# Designing a minibinder against a PF0610-like zinc beta-ribbon protein

The target is a PF0610-like rubredoxin-like zinc beta-ribbon domain-containing protein from Candidatus Woesearchaeota.

Target sequence: MTRRKEIIEILKKHKISVQELTNIYKTEISEIMEDVDHIKTSFKQKFKTKPPQCNFCGFVYKERSKIKKPSRCPKCKHEDIIPLLFWIEE

Starting binder sequence: GPSPEERLEDEVYFRLDEILYLVEAGLGPVAELRRRFDETVRLASNYDARLVRAVRRALERAAQ

Here is the predicted structure of the unmutated complex.
């Protein structure tokens, strides 16, 4: 089974971030982002996301489309940011 | 650690997020936020088009 097919099976069962996938597969973040972009295109409306959110003040990144983790909150400047999560709903 | 390119990208995204927050919250002079926006957009070629449009629209609405 290919890495992309494995990622699809993970996404059917778990909400996950690009950082977690990079840790699982021990590869470059850009390779994981490429896989996720293809999966997003293939699954369309079944591909779900939860926007990044500041864990300190609750600020939500409503307009961010890039899946890389924000480094600090634009409202409170704290660096504890819950990254973008994505999954597949069948 | 992050590369210079990664640091620049992170800073561009932070500035866009901050400008959007400030303009929507009614915080700070619109003319200054527009100047920051124009400067930020000139810094990088690979920023988030959706985010850029949202900031531009918010600035236009605030200027009315």
């Amino acid at each position: 089974m290919t890495r992309r097919k494995e990622i699809i099976e993970i996404l059917k069962k778990h909400k996950i971030s690009v950082q977690e996938l990079t840790n699982i597969y021990k590869t470059e973040i850009s390779e994981i982002m490429e896989d996720v972009d293809h999966i997003k295109t293939s699954f369309k409306q079944k591909f779900k996301t939860k926007p990044p959110q500041c864990n300190f003040c609750g600020f939500v990144y409503k307009e961010r489309s890039k899946i890389k983790k924000p480094s600090r909150c634009p409202k409170c400047k704290h660096e504890d940011i819950i990254p973008l999560l994505f999954w597949i709903e069948e | 650690g992050p590369s210079p390119e990664e640091r620049l990208e992170d800073e561009v995204y932070f500035r866009l997020d901050e400008i959007l927050y400030l303009v929507e919250a009614g915080l700070g002079p619109v003319a200054e936020l527009r100047r920051r926006f124009d400067e930020t957009v000139r810094l990088a070629s690979n920023y988030d088009a959706r985010l850029v449009r949202a900031v531009r629209r918010a600035l236009e609405r605030a200027a009315q």

All structures and effects described here are computed predictions, and real binding may differ.

## The first helix, the loop and the third helix

The starting design is the current lead, and the first mutant made from it is D10W/E18D/D48Y/A54T. The binder's Asp10 and Glu18, on helix 1, form salt bridges with target Lys68 and Lys77. Its loop residue Asp48 hydrogen-bonds to target Ser65 and Lys66, and its Ala54, on helix 3, rests against target Glu63. The predicted effect is strongly negative, and the binder can no longer be placed reliably. Disrupted polar contacts are a plausible cause, but no single mutation can be blamed.

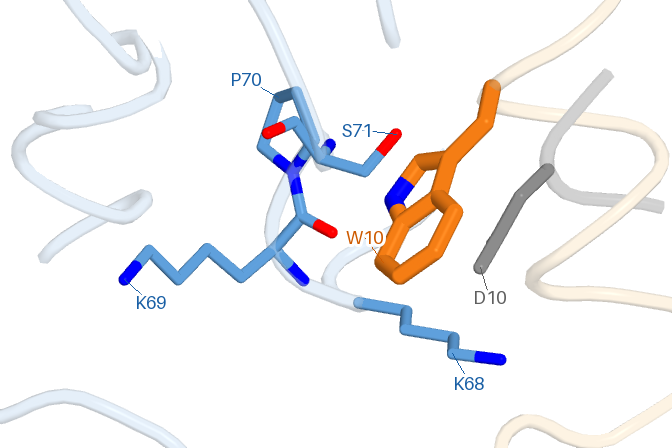
D10W overlaid on the lead's pose near target Lys68 and Ser71, with the old side chain gray, the new one orange and target residues blue. Each close-up shows one of several predicted models, with close polar atoms joined by dashes; the text counts only contacts that most of the models share.

E6Y/E9K/D17M/R50F replaces charged binder residues. Glu6 grazes target Lys68 and Glu9 pairs with target Lys66. Asp17 lies against target Tyr61 and Pro74 while pairing with Arg64, and Arg50 engages target Glu63 and the Lys62 backbone. This mutant is predicted to weaken binding greatly. No dependable complex emerges, perhaps because acids are stripped from a helix facing lysines and arginines.

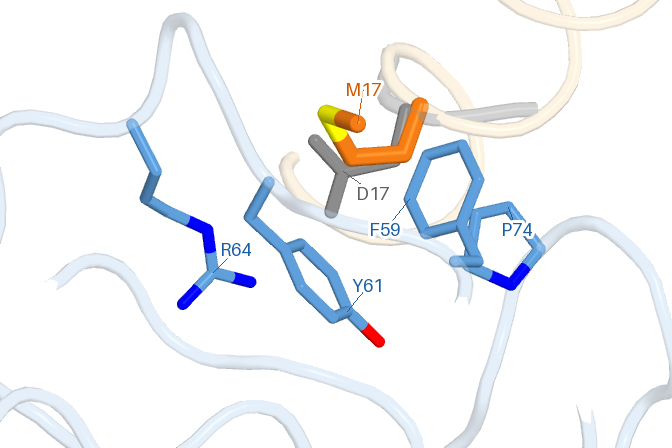
D17M superimposed on the lead's pose, with target Phe59, Tyr61, Arg64 and Pro74.

A54K changes only the small binder side chain that touches target Glu63. The result is a large predicted loss, with no trustworthy binding position. A lysine beside a glutamate looks attractive on paper, but the fit here may be too close for a long side chain.

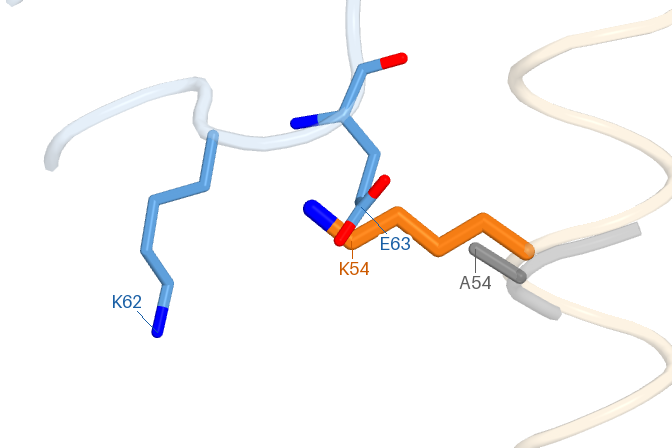
A54K overlaid on the lead's pose beside target Lys62 and Glu63.

E11N alters the binder glutamate that pairs with target Arg72. Binding is predicted to weaken sharply, and the binder's placement becomes uncertain. Asparagine is both shorter and neutral, so this position probably needs charge, reach or both.

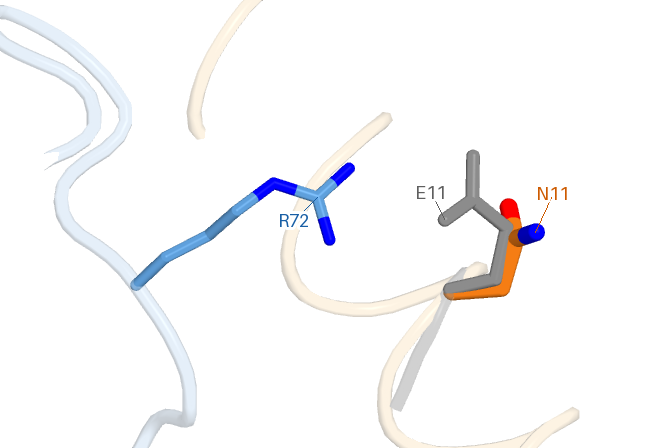
E11N superimposed on the lead's pose beside target Arg72.

D17E lengthens the binder acid that contacts target Tyr61, Pro74 and Arg64. This is predicted to strengthen binding, and the mutant becomes the current lead. Glu17 keeps the same partners, while binder Asp10 loses its salt bridge to target Lys68 and binder Tyr13 leaves target Arg64. The extra methylene may fit more comfortably, though the contacts do not explain the gain.

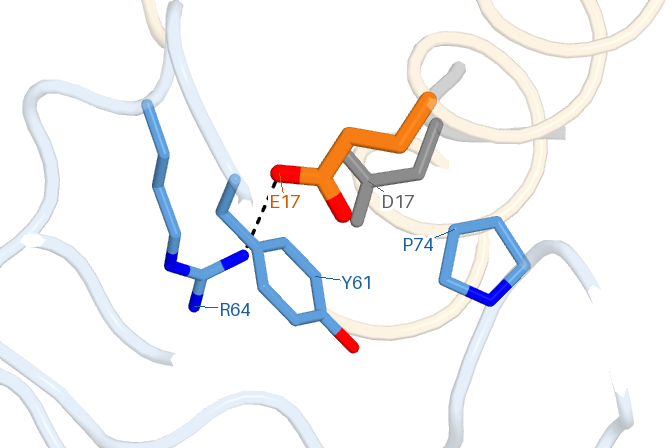
D17E with target Tyr61, Arg64 and Pro74.

With Glu17 carried forward, the next mutant is E9M/F14E/L20K/A54N. Binder Glu9 pairs with target Lys66, and binder Phe14 lies against target Arg72, Pro74 and Lys77. The binder's Leu20 and Ala54 both touch target Glu63. A large loss is predicted, and no reliable contacts can be read. Losing nonpolar packing could contribute, as could losing the salt bridge.

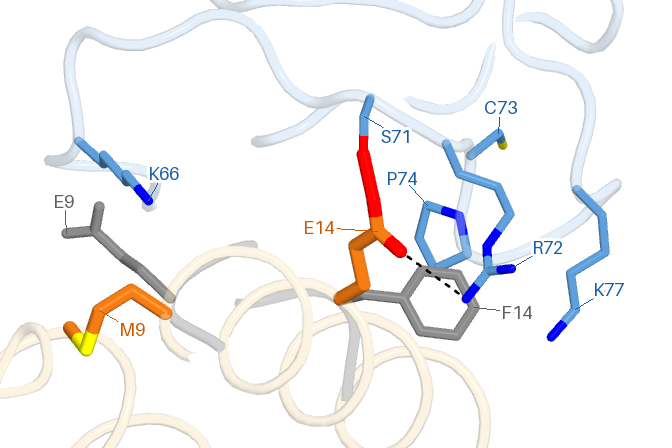
F14E and E9M with target residues including Lys66, Arg72, Pro74 and Lys77.

F14M alone replaces the binder ring lying against target Arg72, Pro74 and Lys77. The predicted effect is negative. Met14 only brushes target Ser71 and Arg72, and binder Glu11 loses its salt bridge to that arginine. The flat ring probably covers this patch better than a flexible chain, and may also hold the arginine in place.

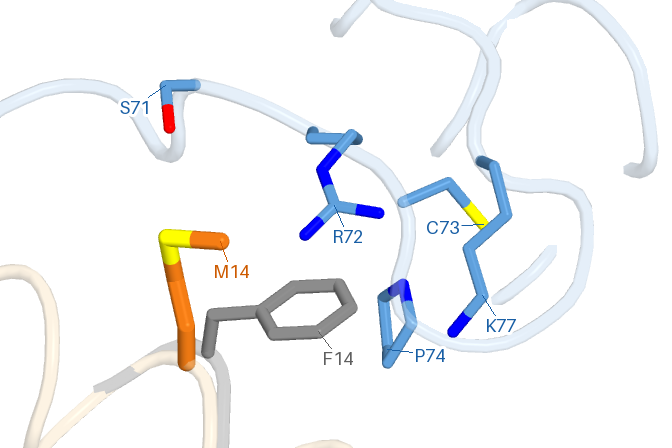
F14M with target Ser71, Arg72, Cys73, Pro74 and Lys77.

In D10Q/Y13E/D48H/L51K, the binder residues replaced are Asp10, now only skimming target Lys68 and Ser71; Tyr13, against target Lys66; Asp48, hydrogen-bonded to target Ser65; and Leu51, against target Glu63. Together the mutations are predicted to weaken binding severely, leaving no convincing arrangement. Asp48 also changes in the first mutant, but neither mutant isolates its role.

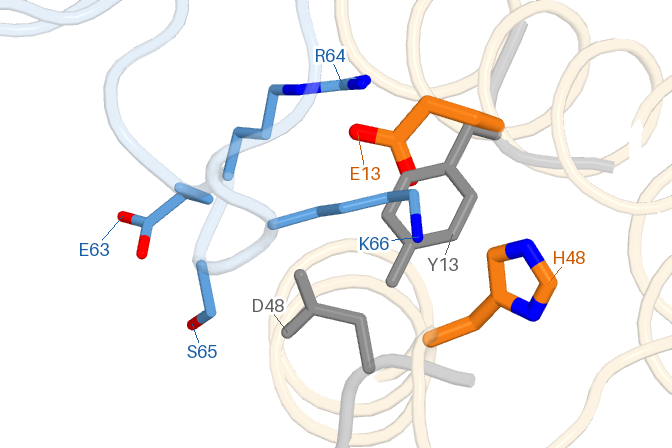
D48H and Y13E overlaid on the lead's pose, with target Glu63 through Lys66.

## Positions outside the contact surface

L22E puts an acid at a helix 1 position that has no lasting contact with the target. Predicted binding is essentially unchanged, so the lead stays. Glu22 finds no partner either. Elsewhere, binder Asp10 regains its salt bridge to target Lys68, while binder Glu9 stops packing against target Lys66.

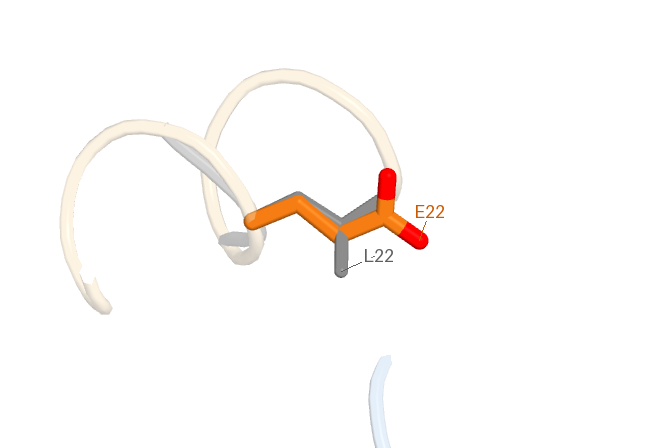
L22E, with no target residue close enough to draw.

V52A trims a helix 3 residue that likewise makes no steady target contact. Here there is a predicted loss. Ala52 stays out of the interface and binder Asp10 again pairs with target Lys68, so the contacts offer no explanation. The smaller side chain may support the binder's own fold less well.

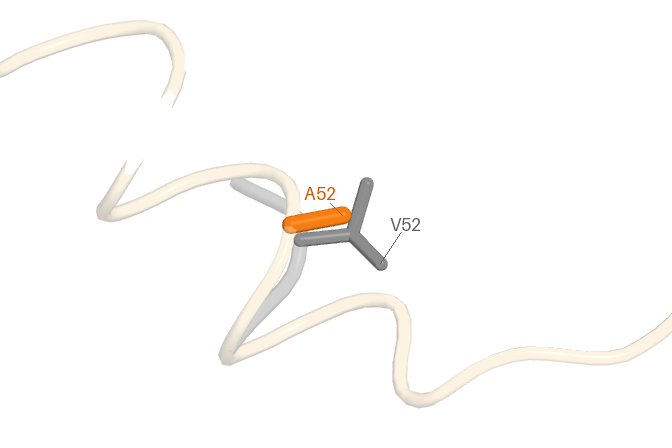
V52A, with no target residue in drawing range.

A44W adds a bulky ring at a binder loop position that does not engage the target. The predicted effect is neutral, and the mutation is not kept. Trp44 makes no lasting contact, although binder Asp10 and Glu24 gain salt bridges to target Lys68 and Lys62. Extra salt bridges in a model need not mean a better design.

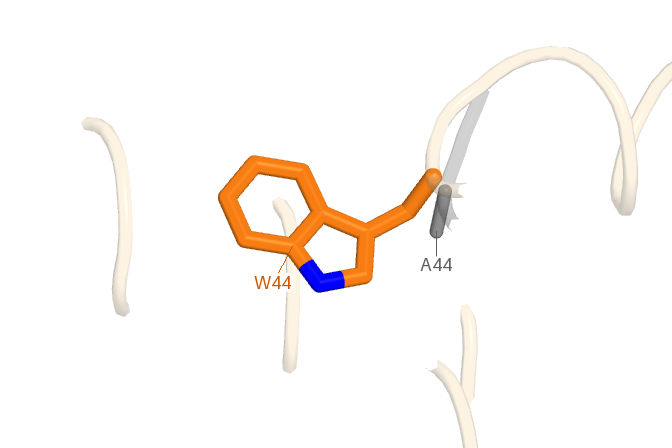
A44W, with no target residue near enough to show.

## Helix 1 and the target's basic loops

E18V replaces the binder glutamate paired with target Lys77. It is predicted to weaken binding greatly, and the complex has no well-defined arrangement. Valine cannot form the salt bridge, and its branched side chain is less suited to a helix, so both effects may contribute.

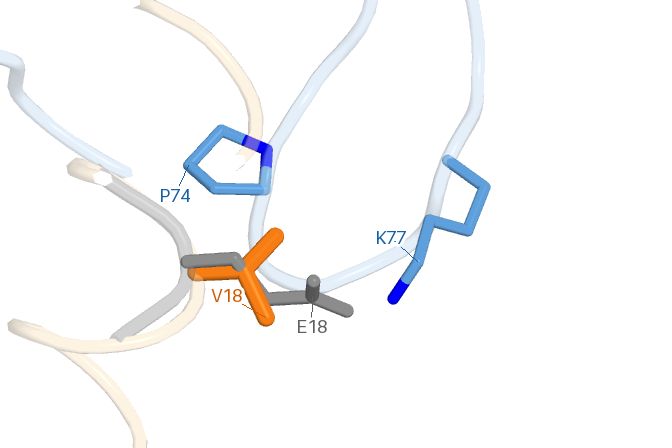
E18V superimposed on the lead's pose, with target Pro74 and Lys77.

Y21W enlarges the binder ring that rests on target Phe59 and Lys75. The outcome is a predicted loss. Trp21 touches the same residues, so the contacts do not reveal why. The site may prefer tyrosine's size or shape.

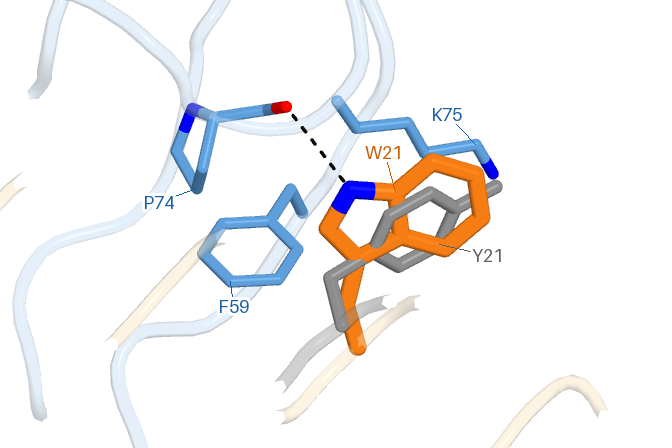
Y21W with target Phe59, Pro74 and Lys75.

E11Q/Y13Q/L20K/L51V changes the binder's Glu11, paired with target Arg72; its Tyr13, against target Lys66; and its Leu20 and Leu51, against target Glu63. The predicted effect is strongly negative, with no credible placement. Losing the charge at position 11 would fit the E11N result, though the other mutations may share responsibility.

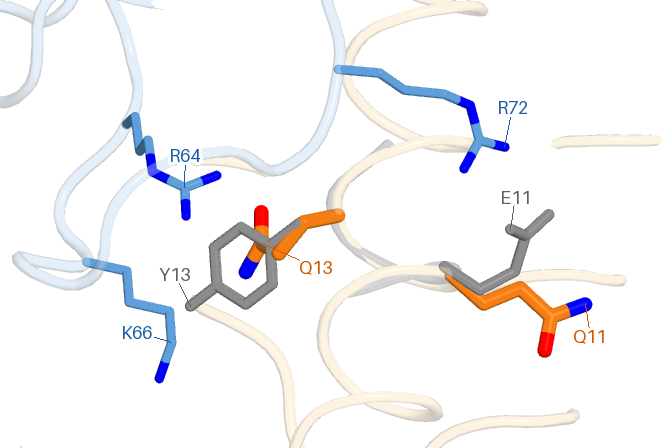
E11Q and Y13Q overlaid on the lead's pose, with target Arg64, Lys66 and Arg72.

E6Y/D10R/F14M/E18P runs along helix 1. Binder Glu6 and Asp10 lightly touch target Lys68, binder Phe14 covers the patch around target Pro74, and binder Glu18 pairs with target Lys77. A large predicted loss follows, and the binding position is unresolved. F14M is already unfavorable alone, proline removes an acid and tends to break helices, and the new arginine may repel the target's lysine.

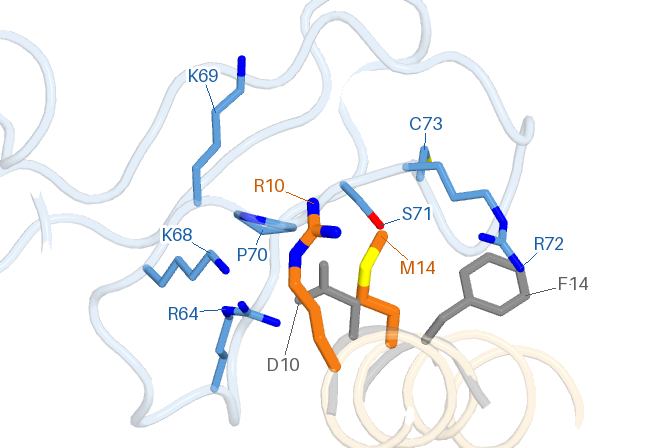
F14M and D10R superimposed on the lead's pose, with target residues including Lys68, Ser71 and Arg72.

Y13D exchanges the binder ring lying against target Lys66 for a short acid. This brings a predicted gain, and Y13D joins D17E in the current lead. Asp13 still packs against the lysine and now forms a salt bridge with it, while binder Glu9 lets go. The binder's Asp10 pairs with target Lys68 again, and its Asp48 and Arg50 gain packing against target Lys66 and Glu63, although its Glu17 loses the salt bridge to target Arg64. Position 13 may simply be a better place from which to meet the charge of Lys66. The earlier Y13E comes with other mutations, so it does not rule out an acid here.

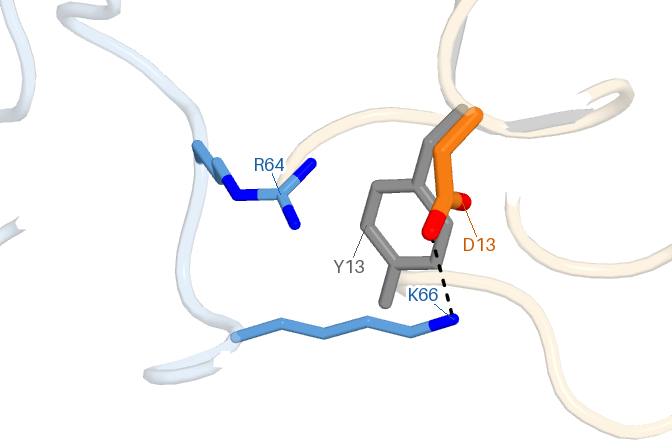
Y13D with target Arg64 and Lys66.

## Helix 3 and its surroundings

E6S/F14V/R50E/L51I is made on this lead. Binder Glu6 and Leu51 make glancing contact with target Lys68 and Glu63, and binder Phe14 covers target Arg72, Pro74 and Lys77. Binder Arg50 pairs with target Glu63 and also contacts Ser65 and the Lys62 backbone. Binding is predicted to weaken greatly. Val14 reaches only the target's Arg72, Glu50 only hydrogen-bonds to its Ser65, and the binder's Ser6 and Ile51 remain marginal. Binder Asp48 loses its hold on Ser65, though binder Glu17 regains target Arg64 and binder Tyr21 reaches target Pro74. Reduced packing and an acid placed near the target's Glu63 are both plausible causes.

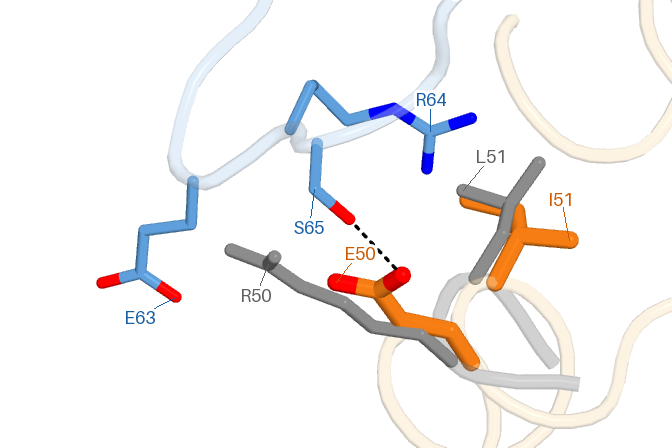
R50E and L51I with target Glu63, Arg64 and Ser65, the previous binder overlaid on the new pose.

L22E/R34E/A49E/V52A changes positions across all three binder helices, none in sustained contact with the target. The predicted effect is positive, and all four mutations enter the current lead. The new side chains also stay out of the interface, while binder Glu18 gains packing against target Pro74 and binder Arg50 loses packing against target Glu63. A more negative binder may suit this basic site through longer-range attraction. Still, on an earlier lead L22E alone is neutral and V52A alone is unfavorable, so the credit belongs to the combination.

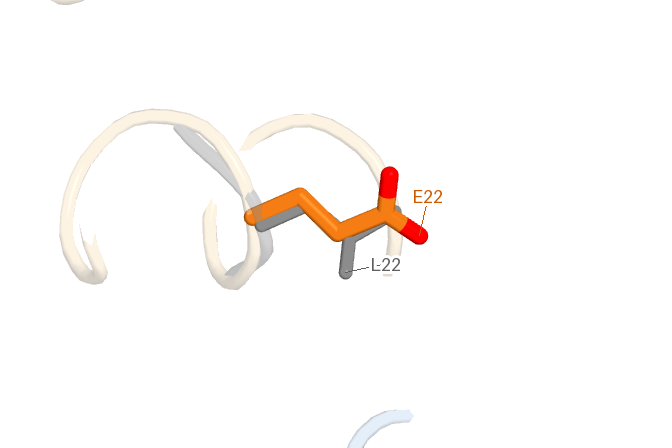
L22E in the combined mutant, with no target residue close enough to draw.

D48L replaces the binder loop aspartate that nestles against target Ser65 and Lys66, hydrogen-bonding to both backbones and to the serine side chain. The predicted loss is large. Leu48 has no stable target contact, and the binder's Asn46, Glu18 and Leu20 lose contacts with target Lys66, Pro74 and Glu63, respectively. Leucine resembles aspartate in shape, but its side chain cannot accept hydrogen bonds, which suggests that those bonds help seat the whole binder.

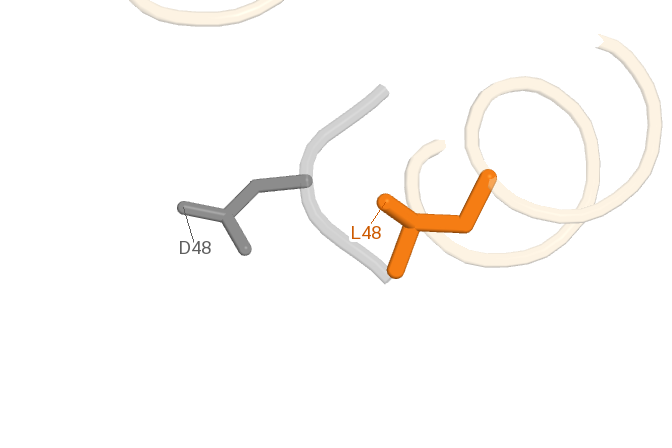
D48L with the previous binder overlaid on the new pose and no target residue in drawing range.

## The whole interface

The best design carries Y13D/D17E/L22E/R34E/A49E/V52A. It shows a large predicted gain over the starting design, and its interface is modelled with confidence.

Final binder sequence: GPSPEERLEDEVDFRLEEILYEVEAGLGPVAELERRFDETVRLASNYDERLARAVRRALERAAQ

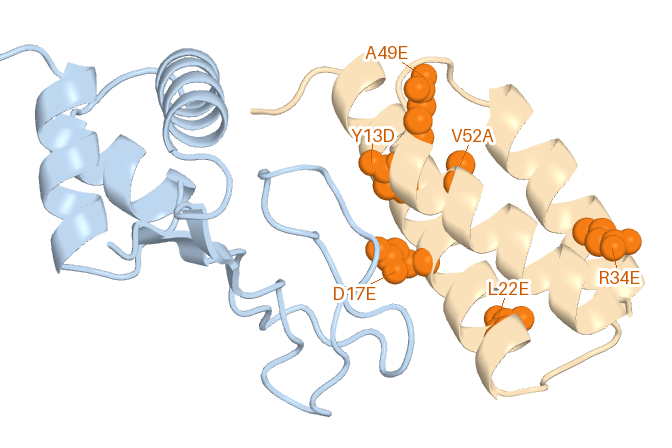
The final complex, with the target pale blue, the binder pale orange and side chains that differ from the start as orange spheres.

The predictions favor an acidic helix laid across the target's basic loops. The binder's Glu11 and Glu18, paired with target Arg72 and Lys77, appear especially important, since a neutral replacement of either alone brings a large predicted loss. Aspartate is favored over tyrosine at binder position 13, facing target Lys66, and glutamate over aspartate at position 17, against target Tyr61 and Pro74. The salt bridge from binder Asp10 to target Lys68 comes and goes without tracking the outcome.

Among these acids, the predictions favor aromatic rings of the appropriate size: binder Phe14 against target Arg72, Pro74 and Lys77, and binder Tyr21 against target Phe59 and Lys75. Beyond helix 1, they favor the binder's Asp48 as a hydrogen-bond acceptor for target Ser65 and Lys66, and its small Ala54 beside target Glu63. Extra negative charge outside the interface may help, though the evidence comes from a combined mutant.

The changes to avoid, by these predictions, are removing the acids at binder positions 11, 18 and 48, replacing the ring at 14 with a flexible chain, enlarging the ring at 21, and putting a long side chain such as lysine at 54. Every mutant that changes several contacting residues at once is predicted to weaken binding greatly, which favors adjusting this interface one position at a time.